Designing an antibody Fv against an ankyrin repeat protein

The target is an ankyrin repeat domain-containing protein from Actinomycetes: MNSDLSPTHSAVELGNLVELHRLLLAGADVHEEHDGLTLLHAAVDAEIDSHTQTGKPLHVDATALLLAHGADPQRKSGGGSGVSAHHMAFVSGHWLACALFEAWTARSQSGS

The starting design is an antibody Fv: VH: EVQLQQSGAELVRPGALVKLSCKASGFTFTSFYMHWVKQRPEQGLEWIGRIKPLAGRTIYDPKFQGKASITADTSSNTAYLQLSSLTSEDTAVYYCARSDPLSPINAFDYWGQGTSVTVSS VL: DIQMTQSPASLSVSVGETVTITCRASENINNQLAWYQQKQGKSPQLLVYAASNLLDGVPSRFSGSGSGTQYSLKINSLQSEDFGNYYCQHFNLGSPSTFGGGTKLEIK

Modelled complex:
């Protein structure tokens, strides 16, 4: 494990949802980038890799937690020059994250 | 300038183990995936697997699980491919390549020069 | 598991001719397809990404097209430096990558 990972990015990469939740409640920046990755990008990336490597069902628990704390699936990485987490989910085949982002965006626009 | 500098040619015996290196420069190593690709003489390209160096997280083609092990050292910006239990089927040129998961390109835009591995009794 | 069927396996053509190489995917790959050129003794080089986008610096005589399961690379007015091997690739960030079997383009 690279020791340069932030505590929040480390929690996402390890799937440590308890720690991720604690850090976000304590004021961690939900839009934090580490080497160009937002927390939401890192979550989508880790979720699809875990599914591919293990064959376990695809899940969105880290992704959903980040959305609940205000992460924006349309926010482009790299100060706007990169791609969004929604785009990454699409090109990686993370259909469940795509479905979540679409439903989330529709509900937010309707005055949730 | 982006560069992927691979280690030198290897001549090894069957049953041995070899570890190949791919040193990156000219870009932020931890922002990219590092891929390994095999090409046997007069044959096509076979993707072996890739690593996200920052997390150490890997994905392999099922054909190479148990044969290949991919690692990275972020302090030296180097990716490694270890091949075990070598046979004549492992005689090939091995390439490293990068991809930027955050780029619209989303392809292997830079490749190393290749490392020749010859397994000979 | 996505399989890429590339054809033809080889072509013998003259300078100035137009060449089309095809790749068929076993399922819809949503334009997640790249084309590479490999000249003898060299590493592969990216030509086209996302099915139809030409990488900067690649001559305009190259073009990629297709959608769904059917994709093509076209080379107009073939030049002597275009001979070599061509590969298509399905690249999805979350799954193993798959290359087509390759097309050897030889001078007639």
């Amino acid at each position: 494990m690279n020791s340069d990972l932030s505590p929040t990015h480390s929690a996402v990469e390890l799937g440590n949802l308890v720690e991720l939740h604690r850090l976000l409640l304590a004021g961690a920046d939900v839009h934090e980038e580490h080497d160009g990755l937002t927390l939401l990008h890192a979550a989508v990336d880790a979720e699809i890799d875990s599914h591919t490597q293990t064959g376990k069902p695809l899940h969105v628990d880290a992704t959903a937690l980040l959305l609940a704390h205000g992460a924006d699936p349309q926010r482009k990485s790299g100060g706007g020059s990169g791609v969004s987490a929604h785009h990454m989910a699409f090109v990686s085949g993370h259909w469940l994250a795509c479905a979540l982002f679409e439903a989330w965006t529709a509900r937010s626009q309707s005055g949730s | 300038e982006v560069q992927l500098q691979q280690s030198g040619a290897e001549l090894v015996r069957p049953g041995a183990l070899v570890k190949l290196s791919c040193k990156a420069s000219g870009f932020t190593f931890t922002s990219f995936y590092m891929h390994w690709v095999k090409q046997r003489p007069e044959q096509g390209l076979e993707w072996i697997g890739r690593i996200k160096p920052l997390a150490g997280r890997t994905i392999y083609d099922p054909k190479f699980q148990g044969k290949a092990s991919i690692t990275a050292d972020t302090s030296s910006n180097t990716a490694y491919l270890q091949l075990s239990s070598l046979t004549s089927e492992d005689t090939a040129v091995y390439y490293c390549a990068r991809s930027d998961p955050l780029s619209p390109i989303n392809a292997f835009d830079y490749w190393g020069q290749g490392t020749s591995v010859t397994v000979s009794s | 598991d996505i399989q890429m069927t590339q054809s033809p396996a080889s072509l013998s053509v003259s300078v100035g001719e137009t060449v089309t190489i095809t790749c068929r995917a076993s399922e819809n790959i949503n334009n997640q397809l790249a084309w590479y050129q490999q000249k003898q003794g060299k590493s592969p080089q990216l030509l086209v990404y996302a099915a139809s986008n030409l990488l900067d610096g690649v001559p305009s005589r190259f073009s990629g097209s297709g959608s769904g399961t059917q994709y093509s690379l076209k080379i107009n007015s073939l030049q002597s430096e275009d001979f070599g091997n061509y590969y298509c690739q399905h690249f999805n960030l979350g799954s193993p990558s798959t290359f087509g079997g390759g097309t050897k383009l030889e001078i007639k």

Numbering runs sequentially along each chain. Binder residues are marked VH or VL, and unmarked residues belong to the target. Every structure and outcome here is a computer prediction, with no laboratory measurement behind it.

At the start, VH CDR-H1 and CDR-H2 face an acidic surface formed by the target's loop residue Asp35 and helical Glu13, Asp45 and Asp49. CDR-H3 lies against Leu37, His41 and Val83, while the VL loops meet Phe90, Val91, Ser92 and Thr52. Each mutant is built on, and compared with, the best design so far, called the baseline.

1. What happens with VH T30N + VH L54R + VL G94I? In CDR-H1, VH Thr30 hydrogen-bonds to Asp35. In CDR-H2, VH Leu54 rests on Asn2, Leu5 and His34, and in CDR-L3, the backbone of VL Gly94 bonds to Thr52. Result: a predicted loss, so the baseline stays. VH Arg54 pairs with Asp35 and VL Ile94 contacts Ile48, His51 and Gly93, but both original hydrogen bonds disappear. Their loss may outweigh the additions, though no single substitution can be blamed.

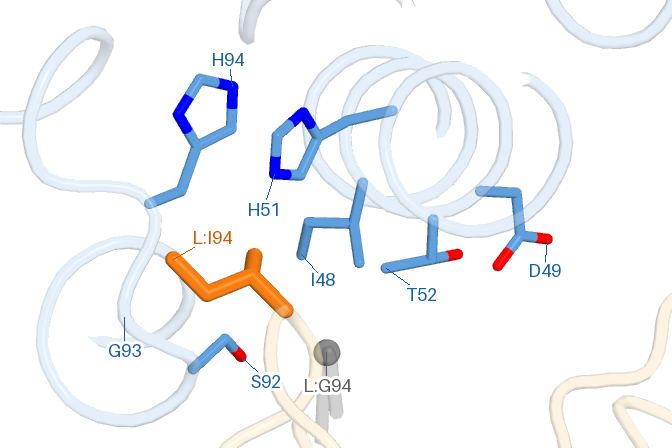
VL G94I near Ile48, His51 and Thr52, with the old side chain gray, the new one orange and target residues blue. These views use one predicted model apiece and draw its polar contacts as dashes; only those that persist from model to model count as bonds in the text.

2. How does VH L54T + VH R57Q + VH I59V fare? Alongside VH Leu54 in CDR-H2, VH Arg57 forms salt bridges with Glu13, Asp45 and Asp49, and VH Ile59 lies on Asp49, Thr52 and Gln53. Result: the mutant underperforms badly in silico and is dropped. No reliable binding arrangement emerges, so new contacts cannot be described. Removing a charge while shrinking two hydrophobic side chains may deprive this loop of too much support.

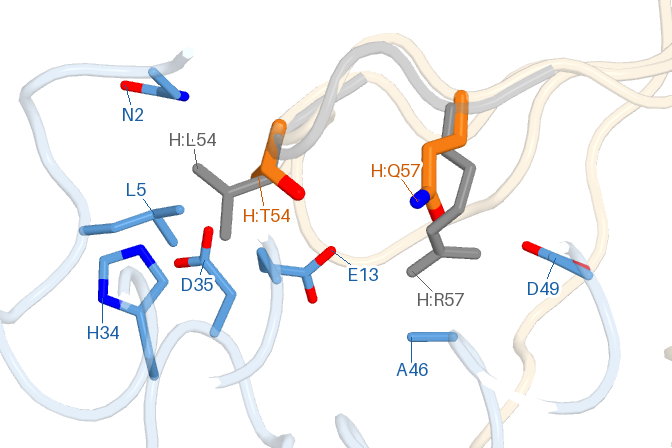
VH R57Q and VH L54T with Leu5, Glu13, His34 and Asp49.

3. What about VH Y33R + VH R50H + VH L54W? VH Tyr33 in CDR-H1 hydrogen-bonds to Asp45, VH Arg50 in CDR-H2 pairs with Asp49, and VH Leu54 touches Asn2, Leu5 and His34. Result: the set is predicted to be harmless but no help, and is not kept. VH Arg33 forms a salt bridge with Asp45, VH His50 has no stable partner, and VH Trp54 lies on Leu37. VH Lys52 trades Glu13 for Asp49, possibly covering for the missing arginine.

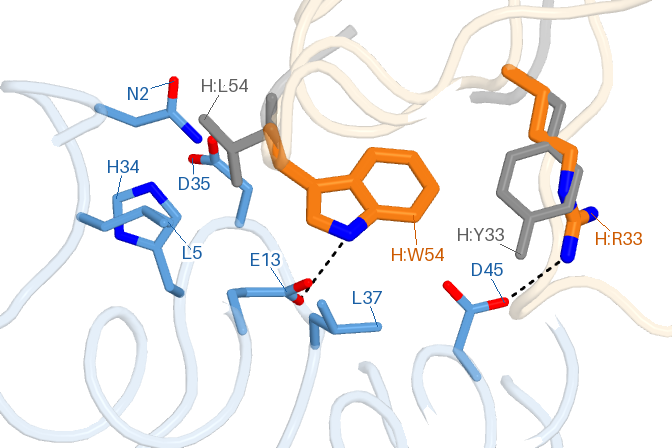
VH L54W and VH Y33R with His34, Leu37 and Asp45.

4. Does VH L54G + VH T58I + VL L93M change anything? Besides removing the VH Leu54 side chain, it alters VH Thr58, which grazes Gln53 from CDR-H2, and VL Leu93, which sits on Val91 and Ser92 from CDR-L3. Result: computed to be neutral, leaving the baseline in place. VH Gly54 loses hold of the target, but the VH Ile58 backbone bonds to Gln53 and VL Met93 also reaches Met88. These changes may cancel out.

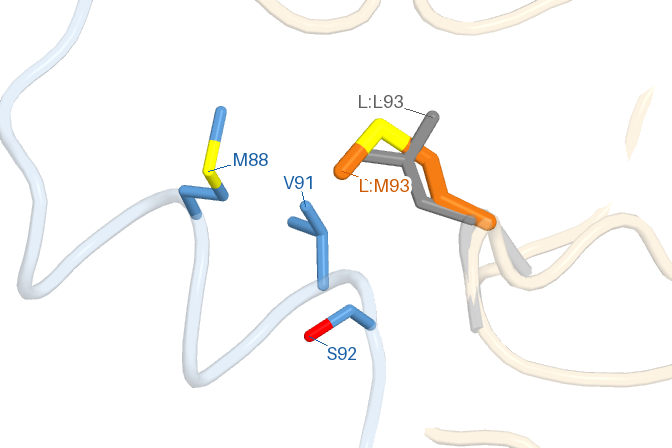
VL L93M beside Met88, Val91 and Ser92.

5. What does VH R57T do alone? The arginine bridges Glu13, Asp45 and Asp49 and also leans on Ala46. Result: a large predicted loss, and arginine stays. VH Thr57 manages only a hydrogen bond to Asp49. Threonine is probably too short to cover this stretch of helix, even with VH Lys52 shifting toward Asp49.

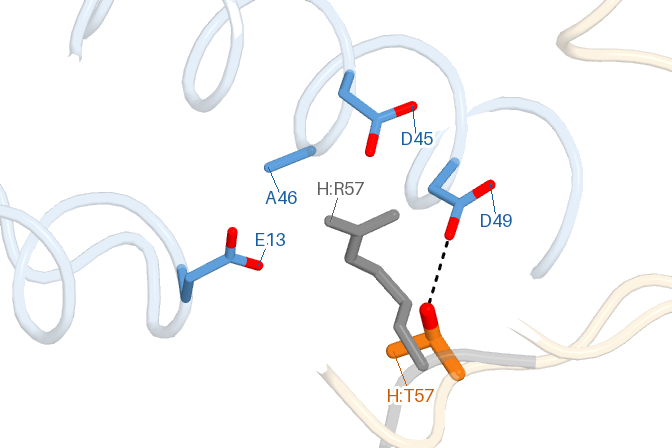
VH R57T facing Glu13, Asp45, Ala46 and Asp49.

6. How does the interface respond to VH T30Y? The small threonine hydrogen-bonds to Asp35. Result: the substitution is computed to be unfavorable and is discarded. VH Tyr30 bonds to both His34 and Asp35 and presses against His34, yet VH Ser31 loses its bond to the Asp35 backbone, and VH Arg57 and VH Ile59 lose some packing. The large ring may nudge its neighbors out of position.

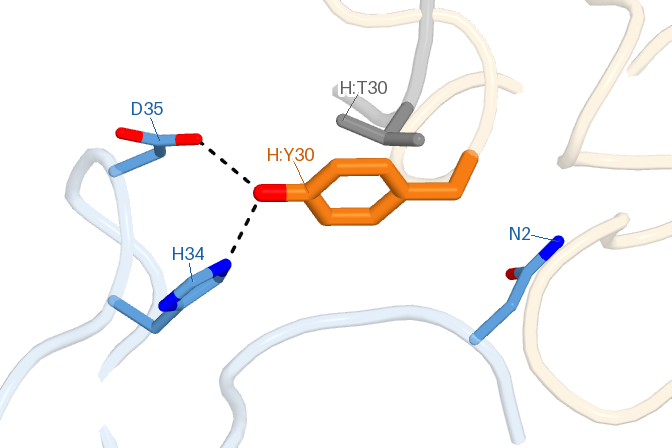
VH T30Y next to His34 and Asp35.

7. What does VH L54R do by itself? The leucine offers only nonpolar contact to Asn2, Leu5 and His34. Result: a predicted gain, making this the new baseline. VH Arg54 still lies against Leu5 and His34, and adds salt bridges to Asp4 and Asp35 and a hydrogen bond to His34. Its long chain seems to preserve packing while delivering charge to nearby acids. This suggests that the first mutant suffered from its other substitutions, or from the combination.

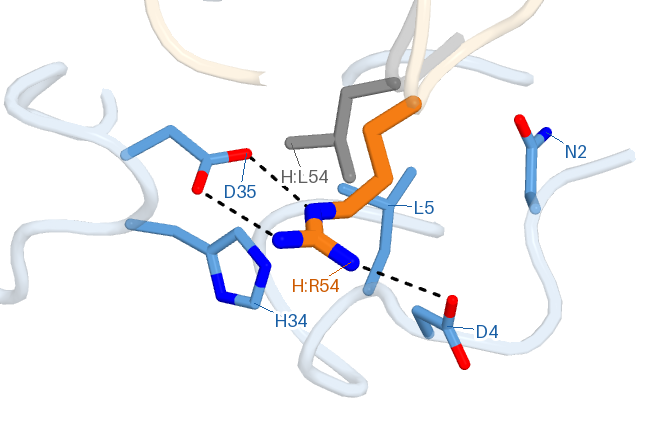
VH L54R among Asp4, Leu5, His34 and Asp35.

8. Where does VH T30H + VH I59N + VL P96G lead? VH Thr30 bonds to Asp35, VH Ile59 rests on Asp49 and Thr52, and VL Pro96 in CDR-L3 just brushes Thr52. Result: no appreciable predicted change, so the baseline holds. VH His30 preserves the Asp35 bond, while VH Asn59 and VL Gly96 make no lasting contact. New interactions of VH Lys52 with Asp45 and Asp49 may compensate.

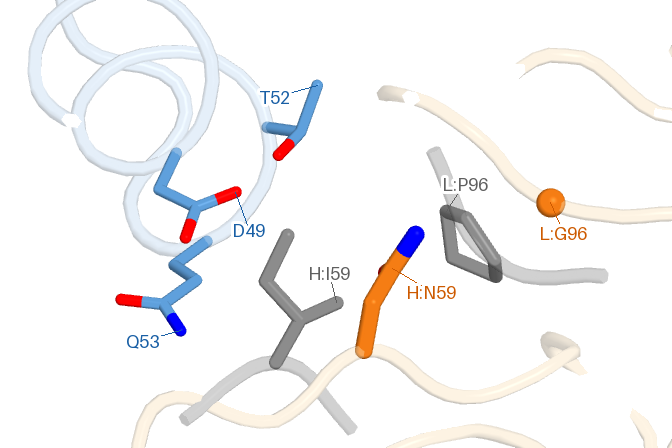
VH I59N and VL P96G near Asp49, Thr52 and Gln53.

9. What comes of VH S31R + VH A55V + VH N106F? VH Ser31 in CDR-H1 now only skims Asp35, VH Ala55 in CDR-H2 touches Glu13, and VH Asn106 in CDR-H3 has no regular partner. Result: the mutant outperforms the baseline in silico, and all three substitutions carry forward. VH Arg31 lies against Asp35, VH Val55 contacts Met1 as well as Glu13, and VH Phe106 settles on His87 and Val91. Larger side chains plausibly fill unused space, but their individual shares are unknown.

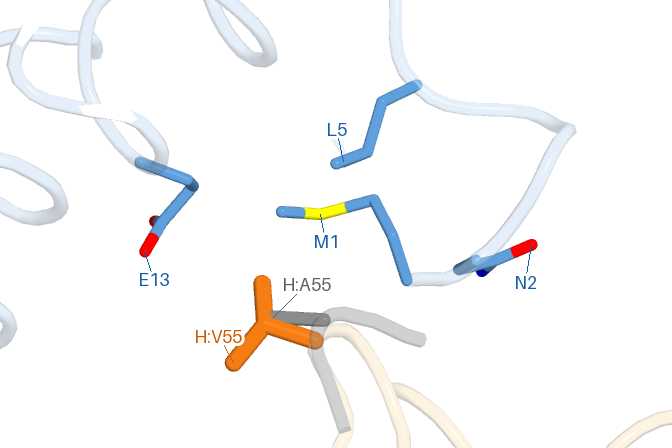
VH A55V with Met1, Leu5 and Glu13.

10. What follows from VH R31D + VH R57E? VH Arg31 lies on Asp35, and VH Arg57 pairs with Glu13 and Asp49. Result: the pair is predicted to be severely harmful and is rejected. The binder has no dependable placement on the target. Both substitutions put negative charge where acids were contacted, so repulsion is a likely cause.

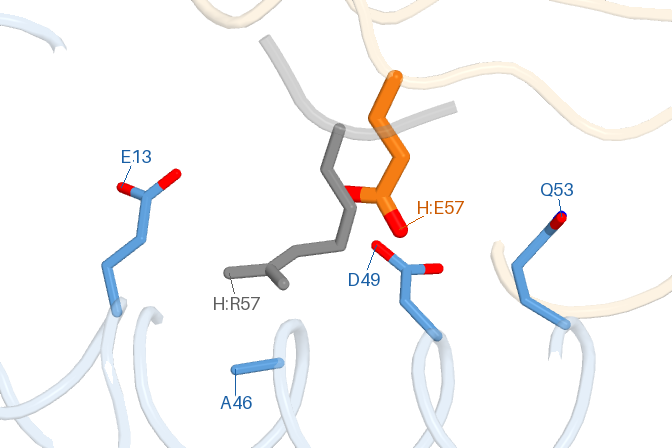
VH R57E with Glu13, Ala46 and Asp49.

11. And VH R57H? Besides its salt bridges to Glu13 and Asp49, the arginine rests on Ala46 and Asp49. Result: the mutant performs about evenly in silico, so arginine remains. VH His57 both bonds to Asp49 and lies against it, while VH Arg54 picks up Asp45. The ring's packing, with help from an arginine absent in the threonine mutant, may explain why this substitution is tolerated.

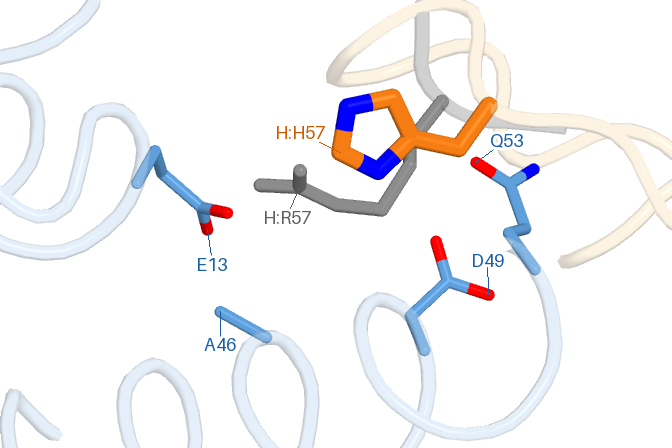
VH R57H beside Glu13, Ala46 and Asp49.

12. What is the effect of VH K52F + VL P96R? VH Lys52 in CDR-H2 forms salt bridges with Asp45 and Asp49, and VL Pro96 lightly touches Thr52. Result: the pair is computed to be favorable and joins the baseline. VH Phe52 lies across Leu37 and Asp45, and VH Arg54, VH Leu102 and VH Phe106 extend their contacts to Leu37, Ser77 and Val83, respectively. With other arginines already serving these acids, nonpolar packing may be worth more than another charge. VL Arg96 has no consistent contact, but an indirect contribution cannot be excluded.

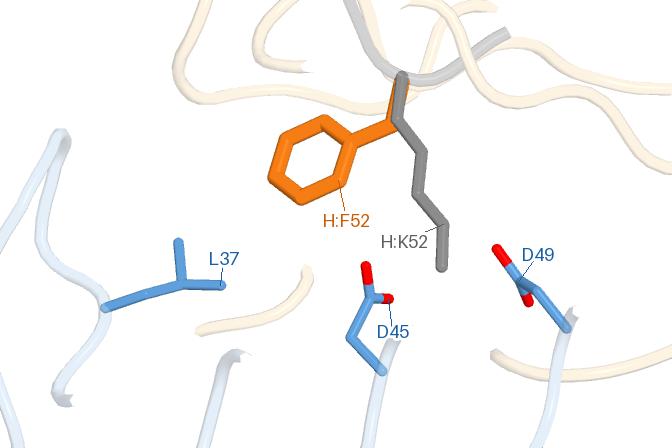
VH K52F with Leu37, Asp45 and Asp49.

13. How does VH R31L + VH T58L compare? VH Arg31 now bonds to the backbone of Asp35 as well as lying against it, while VH Thr58 hardly meets Gln53. Result: a steep predicted loss leaves the baseline unchanged. VH Leu31 keeps the packing without the bond, and VH Leu58 stays marginal. Farther away, VH Leu102 loses a backbone bond to Val83, and VH Pro104 loses contact with it. Weaker anchoring at Asp35 may shift the binder, though either substitution could be responsible.

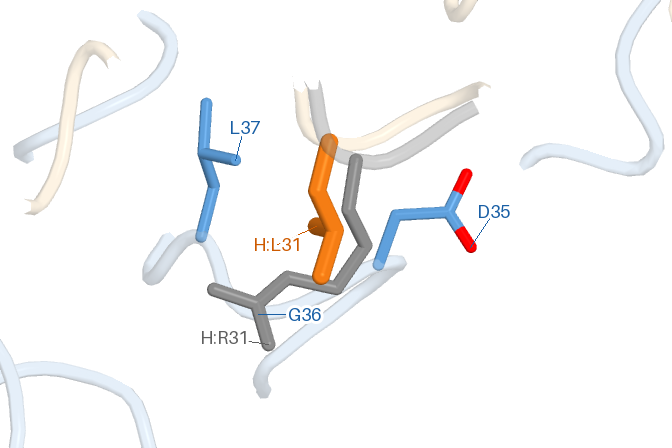
VH R31L near Asp35, Gly36 and Leu37.

14. What does VH R54S bring? In this baseline, the arginine pairs with Glu13, hydrogen-bonds to His9 and His34, and rests on Asp35 and Leu37. Result: serine is predicted to be harmful and is not adopted. VH Ser54 touches and bonds to Asp35 alone, and VH Arg31 loses its backbone bond there. Serine probably lacks the reach and charge to maintain the wider network.

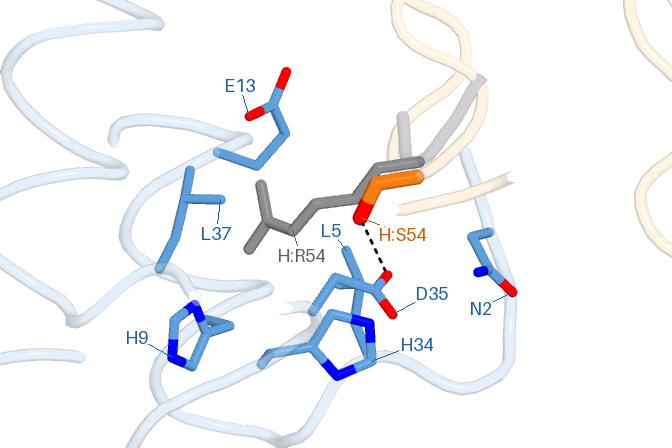
VH R54S among His9, Glu13, His34, Asp35 and Leu37.

The best design overall is mutant 12, carrying VH S31R + VH K52F + VH L54R + VH A55V + VH N106F + VL P96R. It far outperforms the start in silico, with a confidently predicted interface.

Final sequences: VH: EVQLQQSGAELVRPGALVKLSCKASGFTFTRFYMHWVKQRPEQGLEWIGRIFPRVGRTIYDPKFQGKASITADTSSNTAYLQLSSLTSEDTAVYYCARSDPLSPIFAFDYWGQGTSVTVSS VL: DIQMTQSPASLSVSVGETVTITCRASENINNQLAWYQQKQGKSPQLLVYAASNLLDGVPSRFSGSGSGTQYSLKINSLQSEDFGNYYCQHFNLGSRSTFGGGTKLEIK

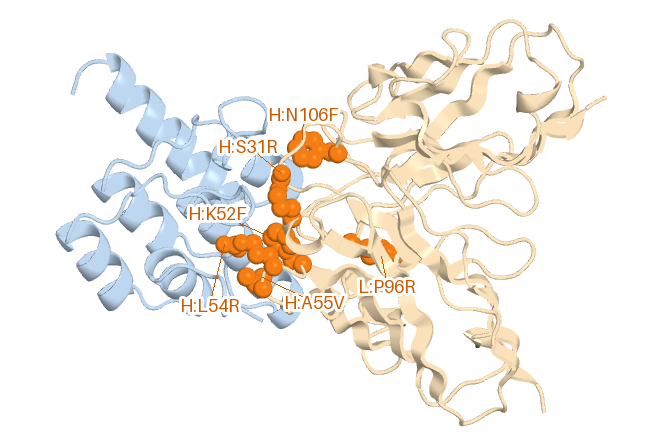
The final complex, with the target pale blue, the binder pale orange and side chains that differ from the start as orange spheres.

For this target, the predictions favor long, positively charged side chains against Glu13, Asp35, Asp45 and Asp49. The clearest evidence is for arginine at VH 54 and VH 57, although histidine can stand in at VH 57. Around Asp35, they favor the small hydrogen-bonding VH Thr30 and, on evidence from combinations only, VH Arg31.

Beside the acids, the best predicted design uses nonpolar packing: VH Phe52 and VH Leu102 on Leu37, VH Phe106 on Val83, His87 and Val91, and VL Leu93 on Met88 and Val91. The predictions argue against acidic residues facing the acidic patch, threonine at VH 57, serine at VH 54 and tyrosine at VH 30. They also counsel caution with combinations that give up hydrogen bonds to Asp35 or Thr52.